# Sequence changes in an antibody Fv directed at the bacterial CRISPR protein Csm2

The target is Csm2, a small protein of a bacterial CRISPR system. The site poses a mixed chemical problem. Part of it is apolar, with Met1, Leu8, Ile75, Ala79, Met82 and Phe95, but glutamines (Gln11, Gln78, Gln81) run through this area. Beside it lies a charged and polar region with Glu14, Tyr18, Asp26, Lys68, Glu71 and Lys74. A binder has to bury greasy side chains in one part and pair charges in the other.

The binder is an antibody Fv. H: marks its heavy chain and L: its light chain, and residues are numbered sequentially along each chain. Both the structures and the outcomes are computed, not measured: each binding call rests on how a modelled interface scores.

Target sequence: MTGNALSLNKQANELGQYFAQGGERDRLSSSQIRNVLDKLQRMKSFDLTKLQLLRPLLAYAAGRHGGKVKELQKISDQAIQMVQNDQHFVNFKNFFEAIVAYHRYHGGK

Starting design: VH: QVQLQQSGAELMKPGASVKISCKATGYDYIFLYIAWVKQRPGHGLEWIGEIFIGQGDTNYNEKFKGKATFTADTSSNTAYMQLSSLTSEDSAVYYCARLITPSSVMSYWGQGTTLTVSS VL: DIQMTQTTSSLSASLGDRVTISCRASQDISNRLNWYQQKPDGTVKLLIYYASNLHSGVPSRFSGSGSGTDYSLTISNLEQEDIATYFCQQGYSDSATFGGGTKLEIK

Modelled complex:
């Protein structure tokens, strides 16, 4: 998570649009990742243990739902592994939340 | 929008090695995934593998392990593919393509690089 | 590896026609099926991803359909610029595979 805020925003928008498109079975639903999103939103600062525990939660959602949830899990798992400090954590949290926000903006549920 | 610019055509002898480049411009990605694809007449398109430029993580098609090696320069957003121990079977057009997510959708393609291996 | 089959290797049609190109996977790929256009000069562009989603900038006369193992690309109202070879690709497994391609010629 070493990119700047402009790059984070641009790619989050692209991914949000990508995840919002397709038929009902194919598109990402925010309900499929709600547990992960809720836990992430409650984290006030970098906590290595809590952050690492998001990885199995993402994997569980990916295994249960497949599809674009699995694609989001792949990117998020790589992003979590890149978080080494508070600034990286803030960037990851903003990125994940921005994907979800842009997903809704582009017509996702 | 991203643009992928590949290095120029190569004429090589059997047994040599060659390095093909793929430079991404027009959009700064935090997560830049580059796939490499081989096209020979009569053999269709073959996925060689992919690289995550940020960390250098690679995923190779088993068929191309030992033949292809991926590297990257994160400062220039450039991916490289080296092909070793060239034979006539390596004569092809090679494409790079940007993946939206790992192993998923090749959203933008480079112009292709023609490699000719002849005695 | 997941085998992708395009049984029609070439096809001819007239301007204004509607054509359908088929692609079959050796197993269920859950709509992770993409379509690419390769122009005669070698230029490759994404047309359709996830079976039916039109990529940005692609004309609406292109559409995709199908599910499970059977997928189709439909081109309505053929234009001269549609002379190309069309490839399907599965993005389901960690090892992408392509169909053999279907070359479209216009009479």
């Amino acid at each position: 998570m070493t990119g700047n805020a402009l790059s984070l925003n641009k790619q989050a928008n692209e991914l949000g649009q990508y995840f919002a498109q397709g038929g009902e079975r194919d598109r990402l639903s925010s309900s499929q990742i709600r547990n992960v999103l809720d836990k992430l939103q409650r984290m006030k600062s970098f906590d290595l243990t809590k952050l690492q525990l998001l990885r199995p939660l993402l994997a569980y959602a990916a295994g249960r739902h497949g599809g674009k949830v699995k694609e989001l899990q792949k990117i998020s798992d790589q992003a979590i592994q890149m978080v080494q400090n508070d600034q990286h954590f803030v960037n990851f949290k903003n990125f994940f939340e921005a994907i979800v926000a842009y997903h809704r903006y582009h017509g996702g549920k | 929008q991203v643009q992928l610019q590949q290095s120029g055509a190569e004429l090589m002898k059997p047994g040599a090695s060659v390095k093909i480049s793929c430079k991404a411009t027009g959009y700064d990605y935090i997560f830049l995934y580059i796939a490499w694809v081989k096209q020979r007449p009569g053999h269709g398109l073959e996925w060689i593998g992919e690289i995550f430029i940020g960390q250098g993580d690679t995923n190779y098609n088993e068929k191309f392990k030992g033949k292809a090696t991926f590297t990257a320069d994160t400062s220039s957003n450039t991916a490289y593919m080296q092909l070793s121990s060239l034979t006539s079977e390596d004569s092809a057009v090679y494409y790079c393509a940007r993946l939206i997510t790992p192993s998923s959708v090749m959203s933008y393609w480079g112009q292709g690089t023609t490699l000719t291996v002849s005695s | 590896d997941i085998q992708m089959t395009q049984t029609t290797s070439s096809l001819s049609a007239s301007l204004g026609d509607r054509v359908t190109i088929s692609c079959r996977a050796s197993q269920d790929i859950s709509n992770r099926l993409n379509w690419y256009q390769q122009k005669p000069d070698g230029t490759v562009k994404l047309l359709i991803y996830y079976a039916s989603n039109l990529h940005s900038g692609v004309p609406s006369r292109f559409s995709g359909s199908g599910s499970g193992t059977d997928y189709s690309l439909t081109i309505s109202n053929l234009e001269q610029e549609d002379i190309a070879t069309y490839f399907c690709q599965q993005g389901y497994s960690d090892s992408a595979t392509f169909g053999g391609g279907t070359k479209l010629e216009i009479k």

The starting design is the first current lead. In its model, the heavy chain covers the apolar area through CDR-H1 and CDR-H2, while CDR-H3 and the light chain face the charged region.

1. This mutant carries H:F52L, in CDR-H2. On this prediction, F52L would make binding weaker. H:Phe52 packs on target Gln78 and Met82; leucine keeps only the Gln78 contact. H:Phe31 and H:Gln55 pick up Met82 and Gln78 respectively, so the contacts explain the loss only in part. The smaller, non-aromatic side chain may simply fill the space less well. The current lead keeps H:Phe52.

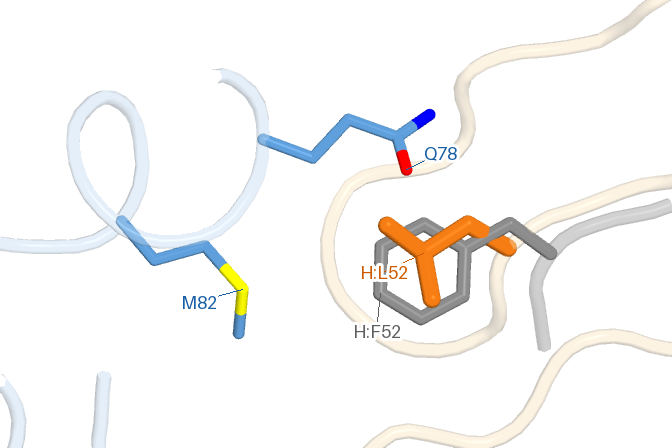
Close-up of H:F52L, old side chain gray and new one orange, with target residues Gln78 and Met82 in blue. In every panel, a dashed line is a polar contact in that particular model; the discussion ignores those that don't recur across predictions.

2. This mutant carries H:F31W, in CDR-H1. For the F31W variant, we'd expect binding to be weaker than the current lead's. H:Phe31 packs on target Met1, Gln11, Ile75, Ala79 and Phe95, and its backbone hydrogen-bonds to Gln11. Tryptophan keeps the backbone bond but packs only on Met1, Ala79 and Phe95. Its bulk probably suits this apolar pocket poorly. H:Phe31 stays.

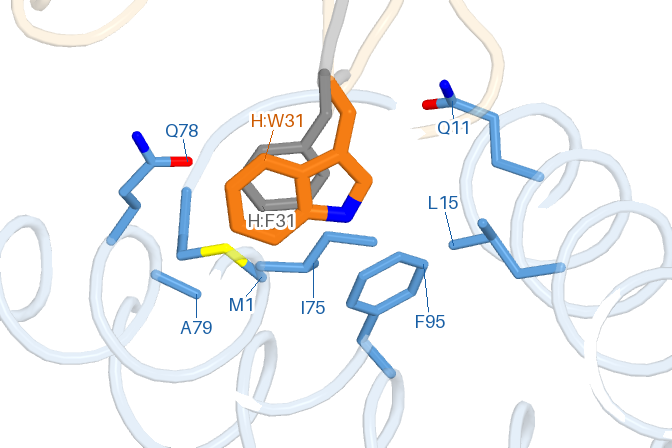
Close-up of H:F31W with target residues including Met1, Gln11, Ile75, Ala79 and Phe95.

3. This mutant combines H:I100P, in CDR-H3, with L:R32K, in CDR-L1. The binder with both mutations should bind the target far less avidly than the current lead. H:Ile100 packs on target Tyr18, and L:Arg32 on Gly67. The mutant's model settles on no reliable placement, so its new contacts cannot be read. Proline restricts the backbone and may disturb the loop, but the two mutations come together and neither can be singled out. Both are dropped.

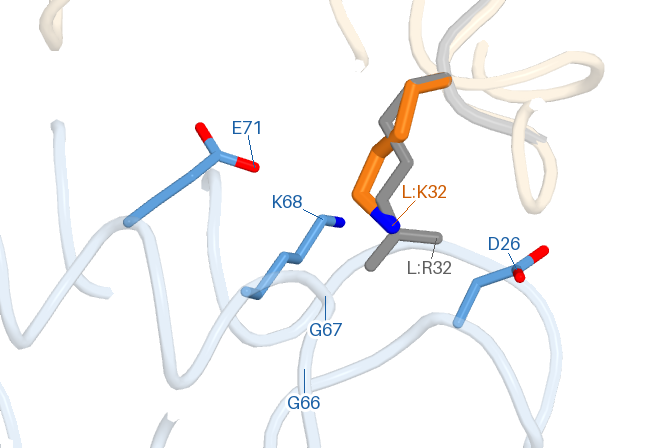
Close-up of L:R32K, laid onto the earlier design's pose, with target residues including Asp26, Gly67, Lys68 and Glu71.

4. This mutant carries H:Y33D, in CDR-H1. Our model estimates that Y33D greatly diminishes binding. H:Tyr33 packs on target Gln78 and hydrogen-bonds to it. With aspartate, the modelled complex is too uncertain for its contacts to be trusted. A likely cost is the negative charge, which has no positive partner among the neutral residues nearby. H:Tyr33 stays.

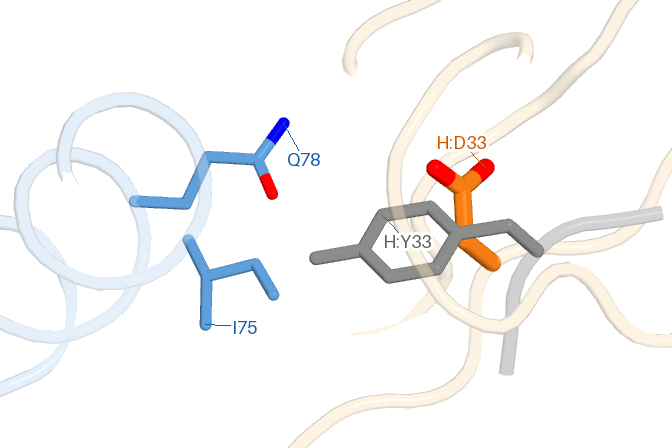
Close-up of H:Y33D with target residues Ile75 and Gln78.

5. This mutant carries H:F31L, at the CDR-H1 position already tested with tryptophan. On this prediction, F31L would make binding stronger. Leucine still packs on target Ile75, Ala79 and Phe95, and the backbone bond to Gln11 remains, although the packing on Met1 and Gln11 goes. Elsewhere, H:Asp57 gains a hydrogen bond to Gln78 and L:Arg32 a salt bridge with Glu71, while L:Asn31 loses its bond to Asp26. A compact apolar side chain seems to suit the pocket. F31L is carried forward in the current lead.

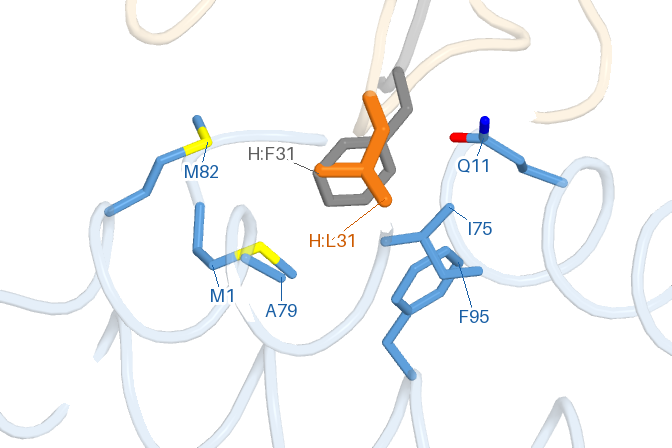
Close-up of H:F31L with target residues including Gln11, Ile75, Ala79 and Phe95.

6. This mutant combines H:Y33S, in CDR-H1, with H:Q55T, in CDR-H2. For the double variant, we'd expect binding to be on par with the current lead's. H:Tyr33 now packs on target Ile75 and Gln78 and hydrogen-bonds to Gln78; serine makes no lasting contact. H:Gln55 only grazes Gln81 and Met82, and threonine does little more. H:Pro102 gains packing on Tyr18, Glu71 and Ile75, but H:Arg98 loses its salt bridge with Glu14, and H:Ile100 and H:Thr101 leave Tyr18. These shifts may offset one another. Neither mutation is adopted.

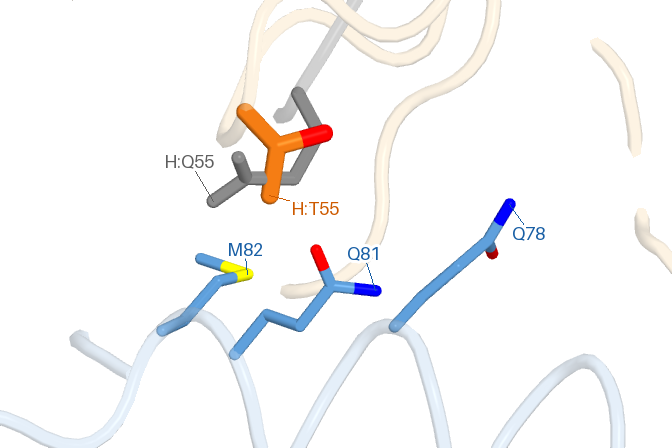
Close-up of H:Q55T with target residues Gln78, Gln81 and Met82.

7. This mutant carries H:I30E, in CDR-H1. The binder with I30E should bind the target far less avidly than the current lead. H:Ile30 packs on target Met1, Gly3, Ser7, Leu8 and Phe95. Glutamate keeps the packing on Gly3, Ser7 and Leu8 and the backbone bond to Gln11, and its side chain adds a hydrogen bond to the backbone of Gly3. It loses Met1 and Phe95, and on the light chain L:Arg32 loses its salt bridge with Glu71 and L:Tyr50 its bond to Asp26. The lost light-chain contacts may outweigh the local gain. H:Ile30 stays.

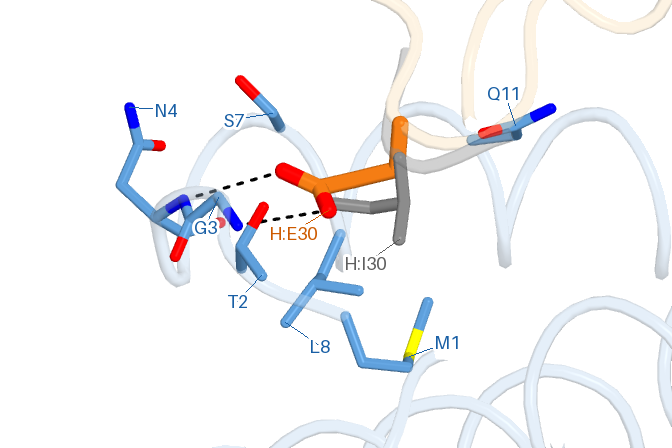
Close-up of H:I30E with target residues including Met1, Gly3, Ser7, Leu8 and Gln11.

8. This mutant carries L:D94E, in CDR-L3. Our model estimates that D94E does not change binding. L:Asp94 forms a salt bridge with target Lys74. Glutamate has the same charge on a longer side chain, and it pairs with both Lys70 and Lys74. The extra pairing seems to add little. L:Asp94 stays.

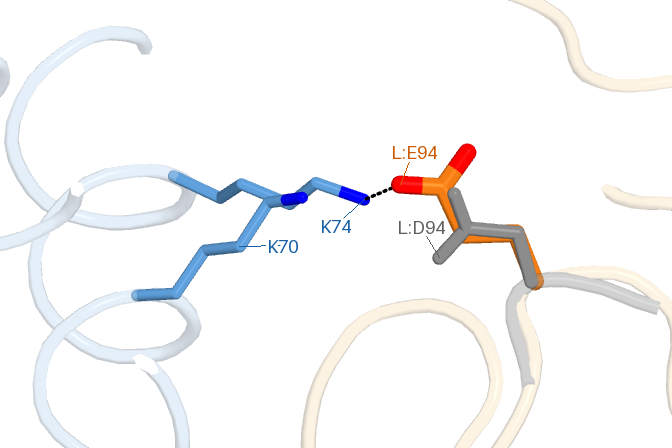
Close-up of L:D94E with target residues Lys70 and Lys74.

9. This mutant carries H:L31T, replacing the leucine now in the lead. On this prediction, L31T would make binding much weaker. H:Leu31 packs on target Ile75, Ala79 and Phe95. With threonine, the model gives no dependable arrangement from which to read contacts. Threonine is smaller and more polar, and probably a poor substitute among these apolar neighbors. H:Leu31 stays.

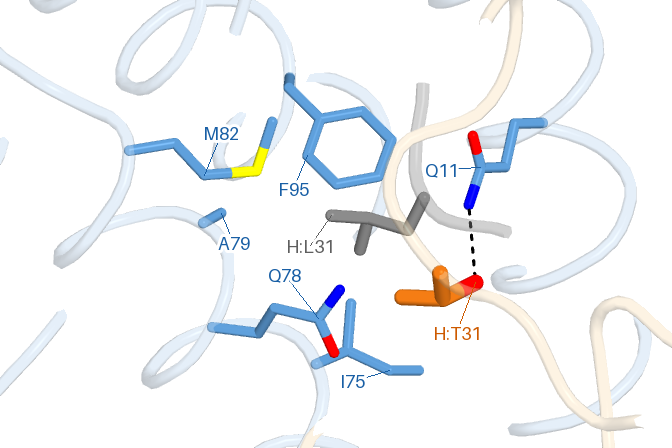
Close-up of H:L31T with target residues including Gln11, Ile75, Ala79 and Phe95.

10. This mutant carries H:Q55L, in CDR-H2. For the Q55L variant, we'd expect binding to be stronger than the current lead's. H:Gln55 has only marginal contact with target Gln81 and Met82, whereas leucine packs on Gln78, Gln81 and Met82. H:Tyr27 also gains packing on Ser7, and L:Arg32 no longer sits close to the like-charged Lys68. An apolar side chain plausibly gains more than a polar one beside Met82. The current lead now carries F31L and Q55L.

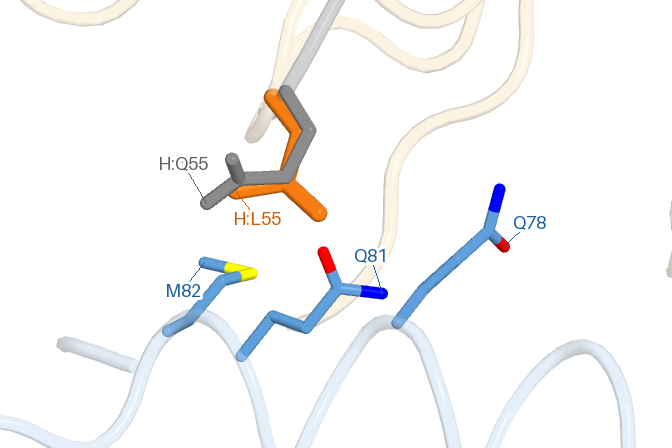
Close-up of H:Q55L with target residues Gln78, Gln81 and Met82.

11. This mutant carries H:L99A, in CDR-H3. The binder with L99A should bind the target as avidly as the current lead. H:Leu99 makes no lasting contact with the target, and neither does alanine, which fits the unchanged prediction. Around it, L:Tyr49 gains packing and a hydrogen bond at Gln21, while H:Ile100 and H:Thr101 lose packing on Tyr18. H:Leu99 stays.

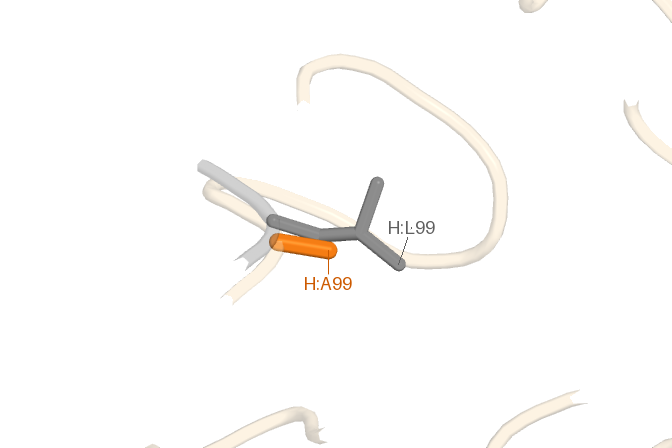
Close-up of H:L99A, with no target residue close enough to be drawn.

12. This mutant carries L:R32H, in CDR-L1. Our model estimates that R32H diminishes binding. L:Arg32 forms salt bridges with target Asp26 and Glu71. Histidine makes only slight contact with Tyr18, Asp26, Lys68 and Glu71. It is shorter and usually uncharged near neutral pH, so the loss of charge pairing is a likely cause. On the heavy chain, H:Tyr27 loses its contacts with Ser7, and H:Leu31 its packing on Ile75. L:Arg32 stays.

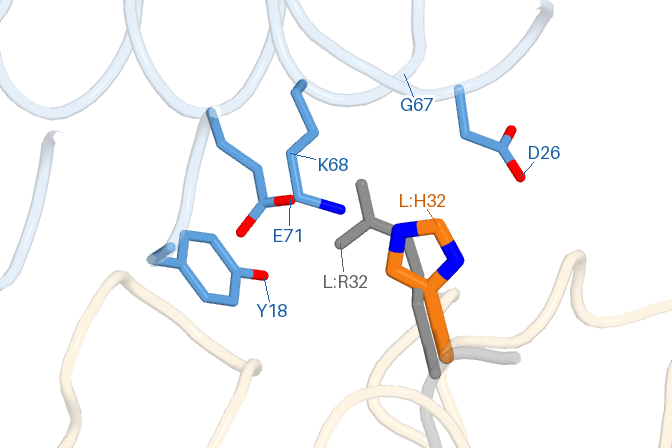
Close-up of L:R32H with target residues including Tyr18, Asp26, Lys68 and Glu71.

13. This mutant combines H:Y33N, in CDR-H1, with H:F52N, in CDR-H2. On this prediction, the pair would make binding no different. Both asparagines hydrogen-bond to target Gln78. The tyrosine's packing on Ile75 and Gln78 is lost, as is the phenylalanine's on Met82. L:Tyr49 gains contacts with Tyr18 and Gln21, while H:Tyr27 loses its bonds to the backbone of Ser7 and Gln11. New polar contacts may compensate for lost packing. Neither mutation is adopted.

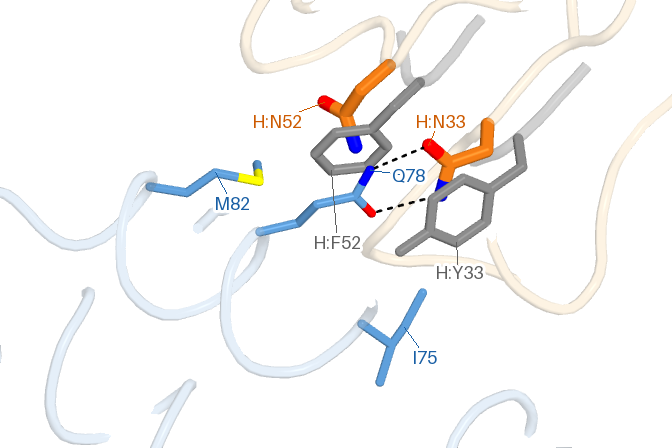
Close-up of H:Y33N and H:F52N with target residues Ile75, Gln78 and Met82.

14. This mutant combines H:L55V, in CDR-H2, with H:P102W, in CDR-H3. For the double variant, we'd expect binding to be far weaker than the current lead's. H:Leu55 packs on target Gln78, Gln81 and Met82; the shorter valine hardly reaches them. H:Trp102 packs on Lys74, just as proline does. H:Tyr27 again loses its bonds to the backbone of Ser7 and Gln11. Weaker packing at position 55 may contribute, but the size of the drop is not explained, and tryptophan's share is unknown. Both mutations are dropped.

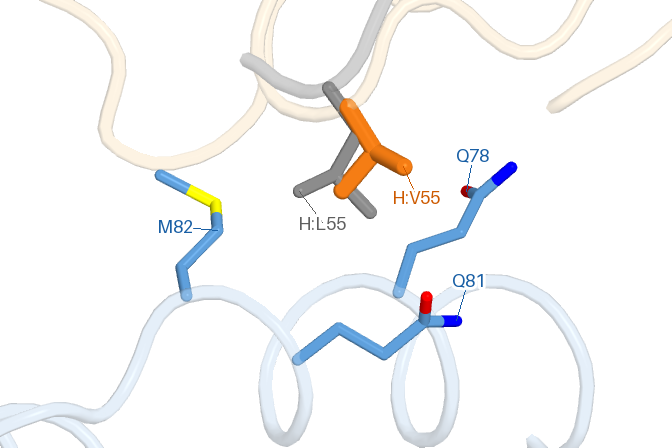
Close-up of H:L55V with target residues Gln78, Gln81 and Met82.

15. This mutant combines H:Y33I, in CDR-H1, with L:R32M, in CDR-L1. The binder with both mutations should bind the target far less avidly than the current lead. H:Ile33 loses the hydrogen bond to target Gln78 and touches Ile75 only lightly. L:Met32 is uncharged and cannot form the salt bridges that arginine makes with Asp26 and Glu71. That missing charge is a plausible part of the loss, though the pair does not separate the two effects. Both original residues stay.

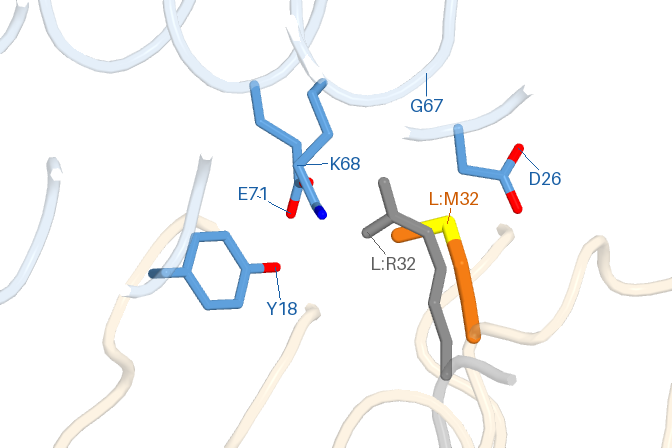
Close-up of L:R32M with target residues including Tyr18, Asp26, Lys68 and Glu71.

16. This mutant combines H:I30E, in CDR-H1, with L:Y50G, in CDR-L2. Our model estimates that the pair boosts binding. H:Glu30 keeps the isoleucine's packing on target Met1, Leu8 and Phe95, and its side chain hydrogen-bonds to Thr2, Gly3 and Ser7. L:Tyr50 packs on Gln21, Gly22 and Lys68 and bonds to Asp26; glycine makes no lasting contact, but L:Tyr49 gains packing and a hydrogen bond at Gln21. The new polar contacts of glutamate may help. I30E alone fares badly in an earlier lead, but that lead also lacks Q55L, so the benefit cannot be assigned to Y50G. Both mutations are carried forward.

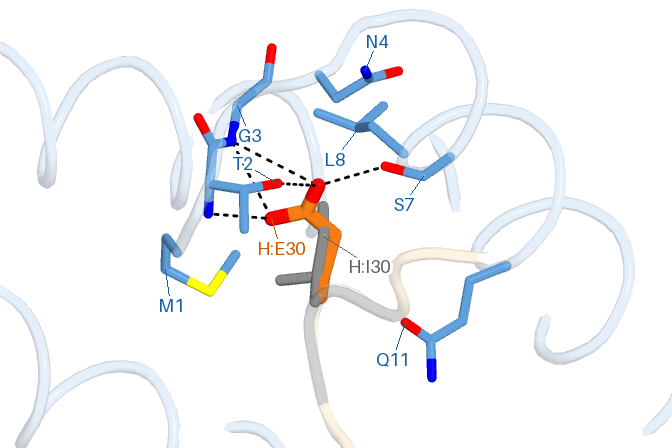
Close-up of H:I30E with target residues including Met1, Thr2, Gly3, Ser7 and Leu8.

The last mutant is the overall best. It carries H:I30E, H:F31L, H:Q55L and L:Y50G, and is predicted to bind far more strongly than the starting design.

Final design: VH: QVQLQQSGAELMKPGASVKISCKATGYDYELLYIAWVKQRPGHGLEWIGEIFIGLGDTNYNEKFKGKATFTADTSSNTAYMQLSSLTSEDSAVYYCARLITPSSVMSYWGQGTTLTVSS VL: DIQMTQTTSSLSASLGDRVTISCRASQDISNRLNWYQQKPDGTVKLLIYGASNLHSGVPSRFSGSGSGTDYSLTISNLEQEDIATYFCQQGYSDSATFGGGTKLEIK

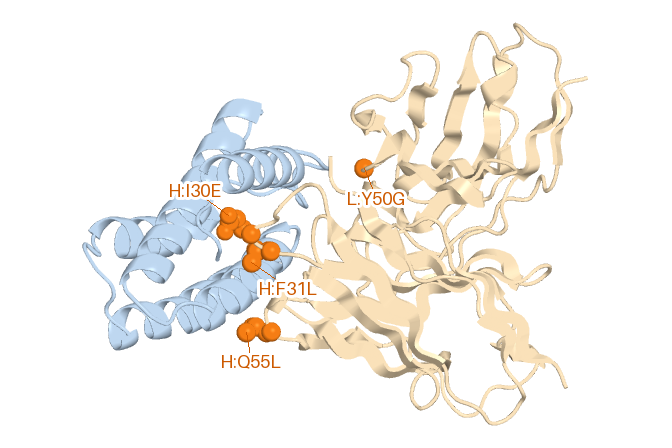
The whole final complex, target pale blue and binder pale orange, with the side chains that differ from the start as orange spheres.

**What this target wants from a binder**

The predictions favor a compact apolar side chain at H:31, against target Ile75, Ala79 and Phe95. Leucine does better than phenylalanine, while tryptophan and threonine both do worse. At H:55, leucine is favored beside Gln78, Gln81 and Met82; valine is doubtful, having been tried only alongside P102W.

At L:32, arginine is the side chain to keep, since it can pair with Asp26 and Glu71. Histidine alone weakens predicted binding, and lysine and methionine appear only in pairs that fare much worse. At L:94, either acid serves opposite Lys74.

H:33 should not be aspartate. Tyrosine works, and serine and asparagine are tolerated in the pairs tested, while isoleucine remains unresolved. At H:52, phenylalanine is favored over leucine, though asparagine is tolerated together with Y33N. H:99 tolerates trimming to alanine.

Glutamate at H:30 depends on its context: it is harmful alone in one lead, yet part of a favorable pair in a later one. It is best tested together with its surroundings. Proline at H:100 and tryptophan at H:102 appear only in poor pairs, so caution is reasonable there, but not a firm rule.